# Substitutions in a nanobody against DNA polymerase subunit beta

The target was a bacterial DNA polymerase subunit beta, possibly just one domain of it.

Target sequence: MRAYIWDIPIPQQRVRDFCQRWKIAELSLFGSVLREDFGPDSDVDVLVTFSNDAQWSLYEWVEMIAELREIFGRDVDLLSRQSLRNPFRRHEILKTRETLYAA

Starting nanobody sequence: QVQLQESGGGLVQAGGSLTLSCAVSGLTFSDYGMGWFRQAPGKEREFVAAIRSSGSRTYYTDSVKGRFTISRDNAKNTVFLQMNSLKPEDTAVYYCAASVSVWFLIESGNPGLLYWGQGTQVTVSS

Structure prediction before any mutation:
Amino acid sequence: MRAYIWDIPIPQQRVRDFCQRWKIAELSLFGSVLREDFGPDSDVDVLVTFSNDAQWSLYEWVEMIAELREIFGRDVDLLSRQSLRNPFRRHEILKTRETLYAA
Amino acid sequence: QVQLQESGGGLVQAGGSLTLSCAVSGLTFSDYGMGWFRQAPGKEREFVAAIRSSGSRTYYTDSVKGRFTISRDNAKNTVFLQMNSLKPEDTAVYYCAASVSVWFLIESGNPGLLYWGQGTQVTVSS
């Protein structure tokens, strides 16, 4: 795990509870949070894989992001695996991600 | 009611510069990622640039890297696109967009998760 993510404790139970409530089968971090250039004002990039029965509207996406901001203590950009279509970006994210929760 | 209003388009000679602005109302601007897209006649709308809600990171399509700069002023609810070294291939209607996650601007165009402006014409003459 990258050093800057270790400077802020990951609240494992809050992440588990979040994933169970939002029907998330996998939650991972990617991007700058895993690199040396992550800083106190950096956003956290979060990748989620929703279970097949999850159907969320814009309102629920706003709620999910707000809750993740509380959990991680900083701004969050949320990406679903189902939306990740660019093959080069998909390969890099899936290869380098750090999984925090898997059902 | 969410509204995005672009301005700053016009006619410019190749090699010139323009600054596009997009004023946003009806949402908490600091919670949204912002982006610019463009559509040339007969072509599909394409991603140009995006900026995170905090302004901490920017993203660009390859053809504009080093020439275009996206920025935002969260106190004025405005996103900007500084376009330098313009080429005739940059001729298009430019659209401002807002999304709850910058990744929805970059990876997929889900109309239910994006707000769009009406567009501003940029024409670059040779």
């Amino acid at each position: 795990m990258r050093a800057y993510i270790w400077d802020i404790p990951i609240p494992q139970q809050r992440v588990r509870d979040f994933c169970q409530r939002w029907k998330i089968a996998e939650l991972s971090l990617f991007g700058s949070v895993l690199r040396e250039d992550f800083g106190p004002d950096s956003d956290v990039d979060v990748l989620v894989t929703f279970s097949n029965d999850a159907q969320w509207s814009l309102y629920e996406w706003v709620e999910m992001i707000a809750e993740l901001r509380e959990i991680f203590g900083r701004d969050v950009d949320l990406l679903s695996r189902q939306s990740l279509r660019n093959p080069f970006r998909r390969h890099e994210i899936l290869k380098t991600r750090e999984t925090l929760y898997a059902a | 009611q969410v509204q995005l209003q672009e301005s700053g388009g016009g006619l410019v000679q190749a090699g010139g510069s323009l600054t596009l602005s997009c004023a946003v109302s009806g949402l908490t601007f600091s919670d949204y990622g912002m982006g610019w897209f463009r559509q040339a006649p007969g072509k599909e709308r394409e991603f140009v640039a995006a900026i995170r809600s905090s302004g901490s990171r920017t993203y660009y399509t390859d053809s504009v890297k080093g020439r275009f700069t996206i920025s935002r002023d969260n106190a004025k609810n405005t996103v900007f696109l500084q376009m330098n070294s313009l080429k005739p291939e940059d001729t298009a209607v430019y659209y401002c967009a807002a999304s709850v996650s910058v990744w929805f601007l970059i990876e997929s165009g889900n109309p239910g998760l994006l707000y769009w402006g009406q567009g501003t014409q940029v024409t670059v003459s040779s």

The target site included an acidic patch (Asp43, Asp45 and Asp77), a hydrophobic helical face (Leu58, Trp61, Val62 and Ile65), and a stretch running from Leu78 to Arg89. The binder met the acidic patch with CDR2 and laid CDR3 across all three regions, while Asp31 in its CDR1 paired with target Arg69. Numbering is sequential along each chain and follows no antibody scheme.

All structures and binding changes were computed, not measured in the lab. Each design was built from, and compared with, the best one so far, called the parent.

## Design 1: Ile106Leu

Binder Ile106, in CDR3, only grazed target Arg89. Once leucine was in the sequence, predicted affinity was essentially unchanged, and the parent stayed. Leu106 made a backbone hydrogen bond to Arg89, but exchanging similar side chains at this marginal contact apparently mattered little.

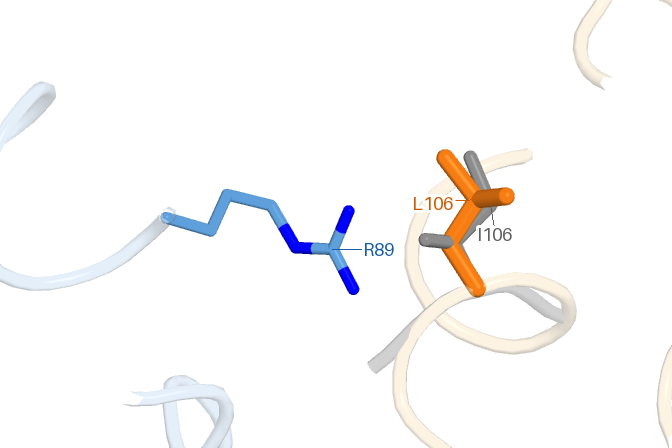
Ile106Leu beside target Arg89, with the old side chain gray, the new one orange and target residues blue. The close-ups each come from a single predicted structure, whose polar contacts are dashed; some don't hold up in repeat predictions, and the text doesn't count them.

## Design 2: Arg52His

Binder Arg52, in CDR2, formed salt bridges with target Asp43, Asp45 and Asp77. The predicted effect of histidine was a severe impairment. No reliable pose emerged. Histidine is shorter and usually neutral, so it probably could not satisfy three clustered carboxylates.

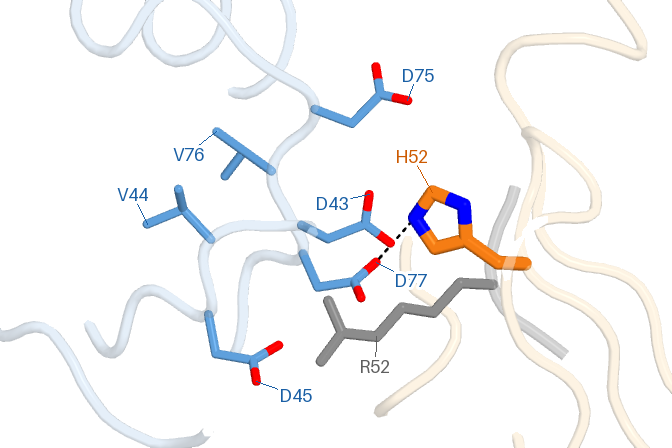
Arg52His with target Asp43, Asp45, Asp75 and Asp77.

## Design 3: Val100Gln

Binder Val100, in CDR3, rested against target Leu58 and Ile65. Compared with the parent, glutamine produced much looser predicted binding. The complex could not be modelled with confidence, but a longer, polar side chain plausibly suited this hydrophobic face poorly.

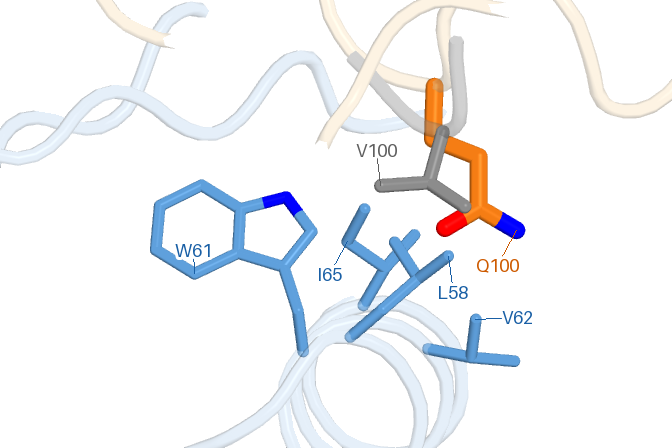
Val100Gln with target Leu58, Trp61, Val62 and Ile65.

## Design 4: Arg52Glu

This substitution reversed the charge of the binder arginine that bridged the three target aspartates. With Arg52Glu, predicted binding came out weaker than for the parent. Glu52 sat close to all three like charges. Binder Arg57 gained a salt bridge to target Asp45, which apparently did not replace the lost attraction.

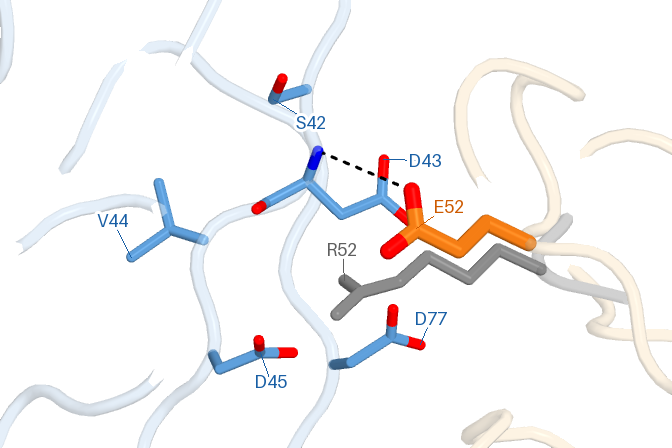
Arg52Glu with target Asp43, Asp45 and Asp77.

## Design 5: Arg57Pro and Val102Pro

Binder Arg57, in CDR2, lay near the like charge of target Arg35. Val102, in CDR3, leaned on target Asp77 and hydrogen-bonded to it through the backbone. Introducing both prolines sharply decreased predicted affinity. No trustworthy pose was found. Proline restricts the backbone and lacks an amide hydrogen, so either substitution could have disrupted its loop.

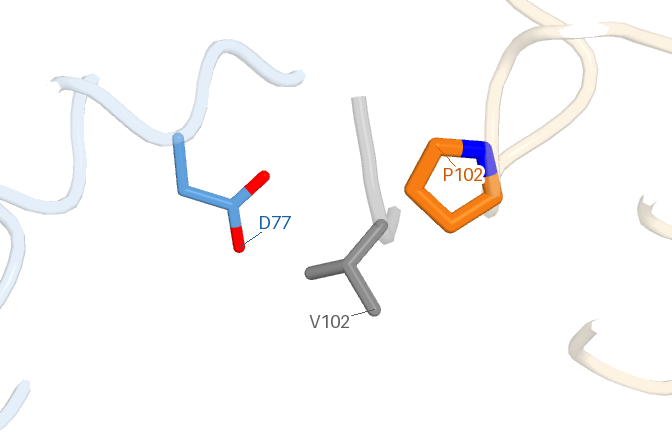
Val102Pro beside target Asp77.

## Design 6: Val102Ala

Here binder Val102, which lay against target Asp77, was changed alone. With alanine included, the binder was predicted to fall far short of the parent. Its placement was uncertain. Alanine can make the same backbone hydrogen bonds, so valine's branched side chain probably supplied packing or held the loop in shape.

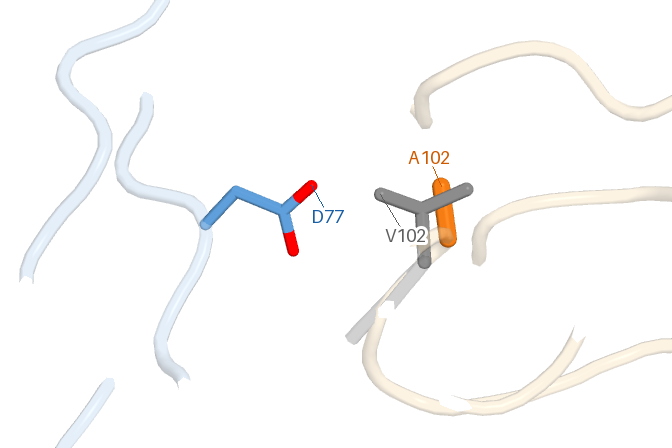
Val102Ala beside target Asp77.

## Design 7: Glu107Asp and Gly112Ala

Binder Glu107, in CDR3, touched target Leu79 and Leu84, hydrogen-bonded to the backbone of Arg85 and Asn86, and formed a salt bridge with Arg89. Nearby Gly112 just brushed target Leu58. Once both substitutions were in, predicted affinity was lower.

Asp107 kept the hydrogen bond to Asn86 but lost the one to Arg85 and the salt bridge, while Ala112 made no stable contact. Aspartate may have been too short, although neither substitution was tested alone.

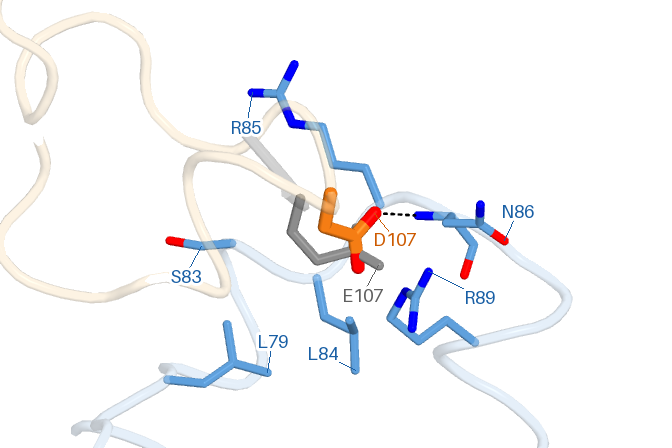
Glu107Asp with target Leu79, Leu84, Arg85, Asn86 and Arg89.

## Design 8: Arg52Ser

Serine replaced the binder arginine that paired with target Asp43, Asp45 and Asp77. The computed verdict was a probable impairment. Ser52 hydrogen-bonded only to Asp43, and binder Val102 lost its backbone bond to Asp77. Binder Arg57 again paired with Asp45, but this seemed a poor substitute for a charge at position 52.

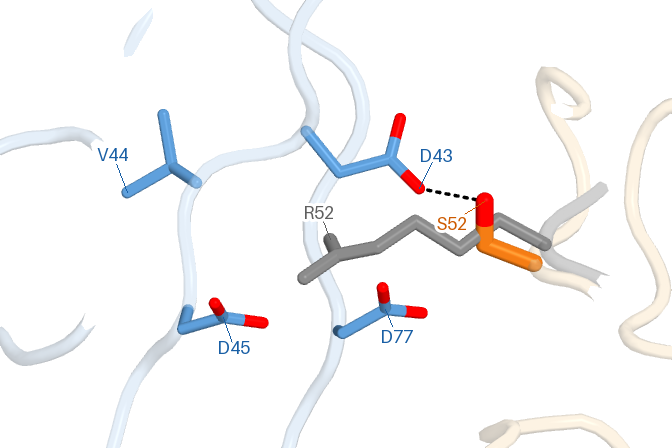
Arg52Ser with target Asp43, Asp45 and Asp77.

## Design 9: Ser101Lys and Glu107Tyr

In CDR3, binder Ser101 hydrogen-bonded to the backbone of target Leu78, and Glu107 engaged target Arg85, Asn86 and Arg89. Lysine and tyrosine together produced far looser predicted binding than the parent's. No dependable pose resulted. Both brought extra bulk to specific polar contacts, and either could have been responsible.

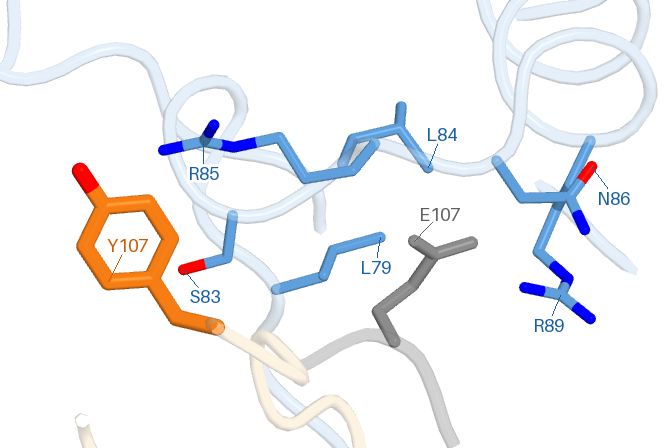
Glu107Tyr laid onto the parent's pose, with target Leu84, Arg85, Asn86 and Arg89.

## Design 10: Tyr115Trp

Binder Tyr115, at the end of CDR3, lay against target Leu58. With tryptophan, predicted binding came out stronger, and this design became the parent. Trp115 kept the same partner, so the contacts alone did not explain the gain. Its larger ring may have covered the leucine better.

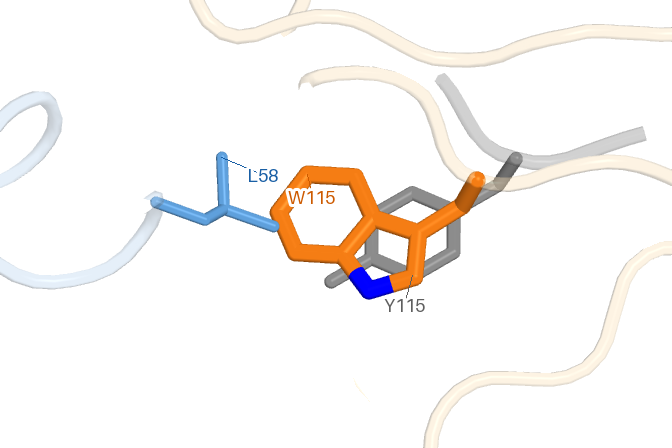
Tyr115Trp beside target Leu58.

## Design 11: Arg52His

In the Trp115 parent, binder Arg52 still bridged the three target aspartates. Introducing histidine greatly decreased predicted affinity. This time a pose emerged, with His52 hydrogen-bonded to Asp43 and Asp77. Binder Arg57 paired with Asp45 and Asp77, while Val102 lost its hold on Asp77. The rearranged contacts apparently could not match the original salt bridges.

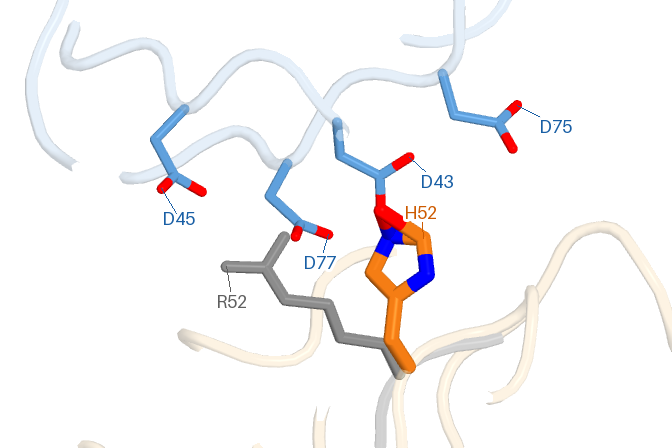
Arg52His with target Asp43, Asp45, Asp75 and Asp77.

## Design 12: Tyr32Met

Binder Tyr32, in CDR1, made only glancing contact with target Val62. With methionine included, the binder was predicted to underperform the parent. Met32 had no consistent target partner. So small a contact change hardly explained the result; the ring may have supported the binder's own loops.

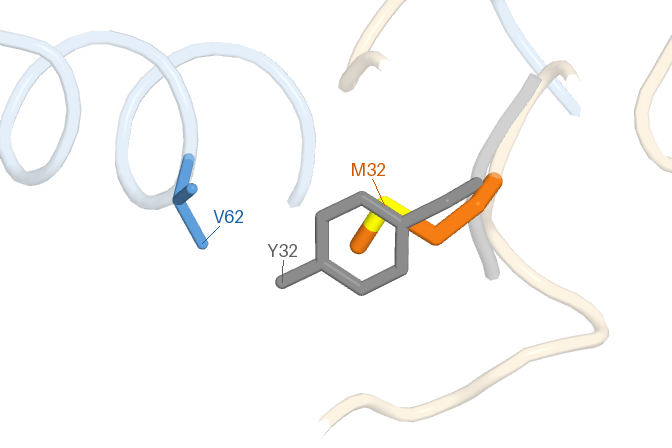
Tyr32Met near target Val62.

## Design 13: Gly109Ser

Binder Gly109, in CDR3, skimmed target Ser83 and Arg85. Once serine was in place, predicted affinity was about the same, and the parent was retained. Ser109 rested on both residues and hydrogen-bonded to the Ser83 backbone. The new bond may merely have replaced one to water.

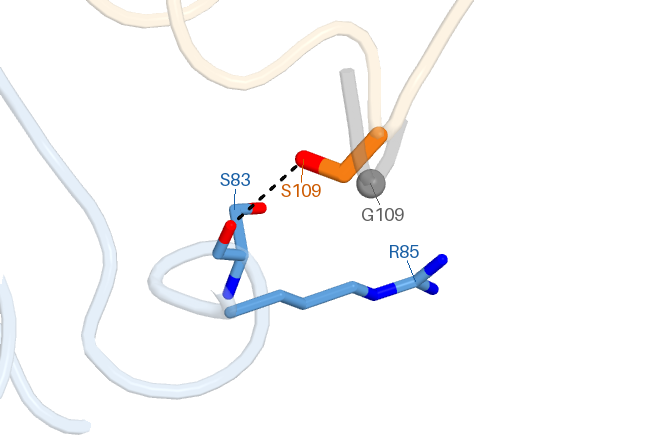
Gly109Ser with target Ser83 and Arg85.

## Design 14: Ser53Gly and Val100Ala

Binder Ser53, in CDR2, scarcely reached target Asp75, and Val100 now sat against target Val62 and Ile65. The pair was predicted to be an improvement, and both were carried forward in the new parent.

Gly53 made no lasting contact, Ala100 touched only Val62, and binder Asp31 came near the like charge of Asp75. These contacts offered no clear explanation. Smaller residues may have let the loops settle better, but neither substitution could be credited alone.

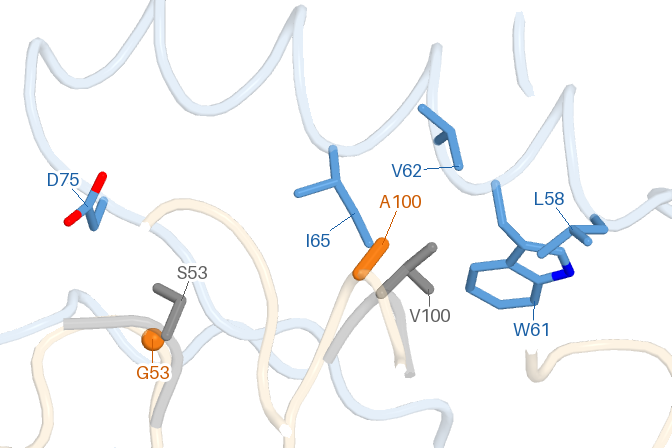
Ser53Gly and Val100Ala with target Val62, Ile65 and Asp75.

## Design 15: Val102His and Trp115Leu

Binder Val102 held target Asp77, while Trp115 now covered target Leu58, Tyr59 and Val62. Compared with the parent, the two substitutions produced much looser predicted binding. No convincing pose was obtained. Histidine may have fitted poorly at 102, leucine may have covered too little at 115, or both.

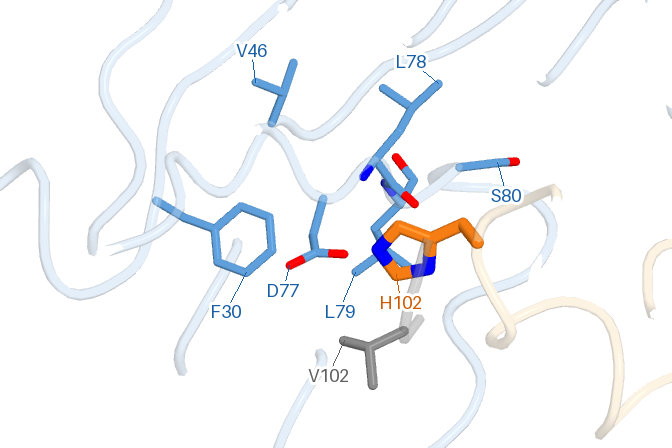
Val102His laid onto the parent's pose, with target Phe30, Asp77, Leu78 and Leu79.

## Design 16: Arg52Ser

Binder Arg52 retained its three salt bridges to the acidic patch in this parent. With serine, predicted binding came out far weaker. Ser52 hardly reached target Asp43, and binder Ser101 and Trp103 lost packing against target Asp77 and Leu78, respectively. Binder Arg57 paired with Asp43 and Asp77, again apparently without making up for Arg52.

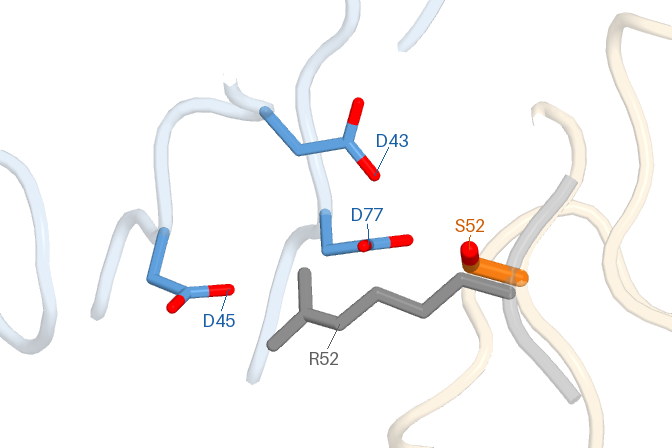
Arg52Ser with target Asp43, Asp45 and Asp77.

## Design 17: Leu113Pro

Binder Leu113, in CDR3, rested on target Trp61. Introducing proline greatly decreased predicted affinity. Pro113 made no stable contact, and binder Pro111 met target Leu58 and Trp61 instead. Binder Ala100, Trp103 and Trp115 each lost a packing contact, suggesting that the proline had reshaped the loop.

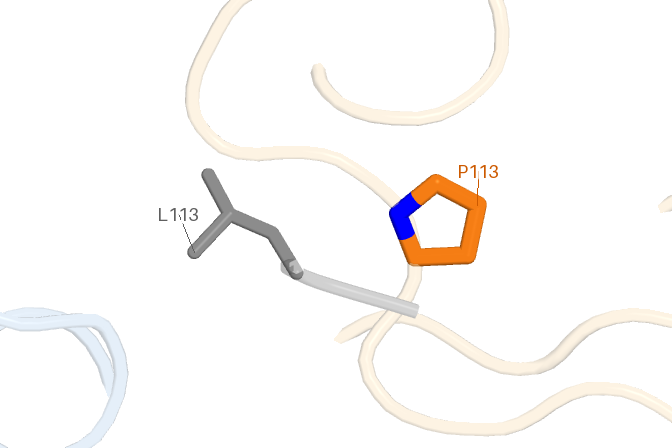
Leu113Pro with the old binder laid onto the new pose, and no target residue close enough to draw.

## Design 18: Tyr32Glu and Glu107Asp

Binder Tyr32 lightly touched target Val62, while Glu107 engaged target Leu84, Arg85 and Arg89. With both substitutions included, the binder was predicted to trail the parent by a wide margin. The pose was unreliable. Losing the ring and shortening the acid had each featured in earlier setbacks, so both may have contributed.

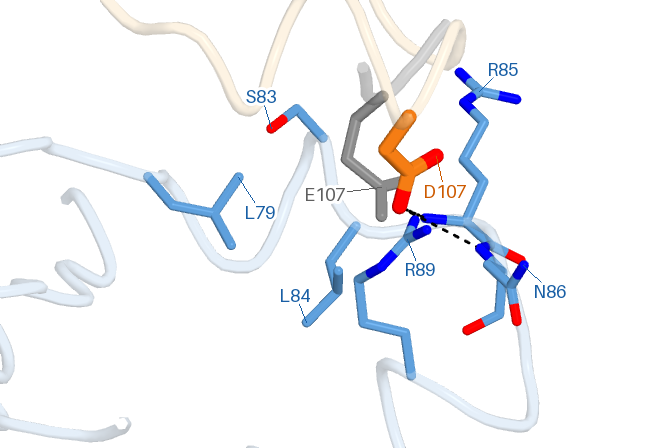
Glu107Asp with target Leu84, Arg85, Asn86 and Arg89.

## Design 19: Ser99Gly

Binder Ser99, near the start of CDR3, had no consistent target contact. Once glycine was in the sequence, predicted affinity was higher, and the substitution was kept. Gly99 also lacked a target partner, while binder Asp31 traded its backbone hydrogen bond to target Arg69 for a salt bridge. The effect was probably indirect, perhaps through greater backbone freedom.

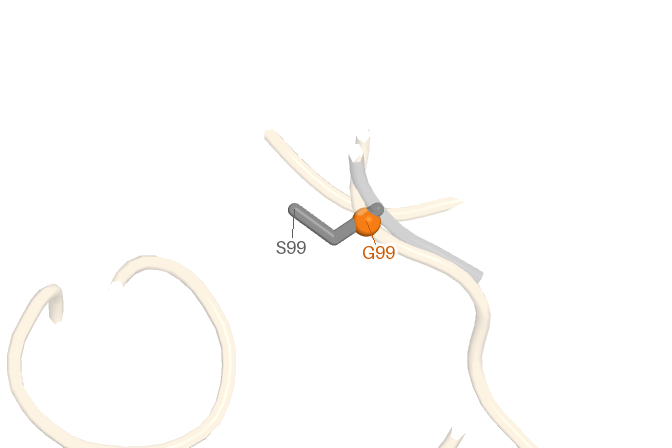
Ser99Gly, with no target residue close enough to draw.

## The resulting binder

Design 19 was the best overall, carrying Ser53Gly, Ser99Gly, Val100Ala and Tyr115Trp. It had a confidently modelled interface and was predicted to bind far better than the starting nanobody.

Final sequence: QVQLQESGGGLVQAGGSLTLSCAVSGLTFSDYGMGWFRQAPGKEREFVAAIRGSGSRTYYTDSVKGRFTISRDNAKNTVFLQMNSLKPEDTAVYYCAAGASVWFLIESGNPGLLWWGQGTQVTVSS

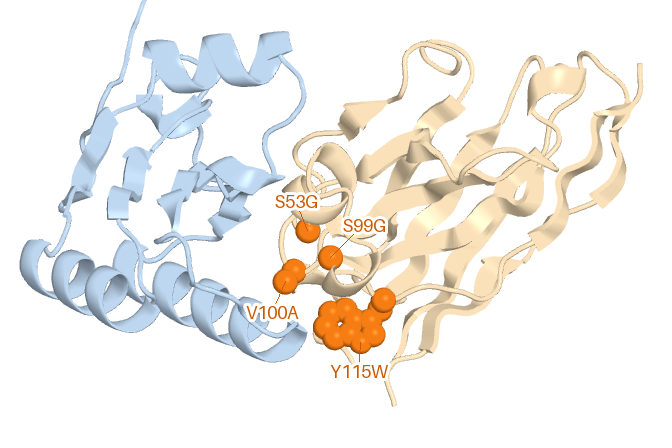
The final complex, with the target pale blue, the binder pale orange and the changed side chains as orange spheres.

## What this target wants from a binder

At the target's acidic patch, the predictions favored a long, positive side chain at binder position 52, where arginine outperformed histidine, serine and glutamate. Beside it, they favored valine at 102 against target Asp77. Binder Trp103 reached target Phe30, Asp45, Asp77, Leu78, Leu79 and Arg89 and looked central, although it was never varied. Binder Ser101 and Glu107 supplied hydrogen bonds to the target backbone, and Glu107 also paired with Arg89. The case for a small polar residue at 101 and a long acid at 107 rested on paired substitutions only.

On the target's helical face, the predictions favored nonpolar binder residues: a small one at 100, leucine at 113 and tryptophan at 115, alongside the untested Phe104. They also favored tyrosine at 32 and glycine at 99, and accepted glycine at 53, although these positions made little or no target contact.

The predictions argued against removing the charge at 52, placing glutamine at 100, trimming Val102 or putting proline at 113. Extra hydrogen bonds at the margins, at 106 and 109, brought no clear predicted gain.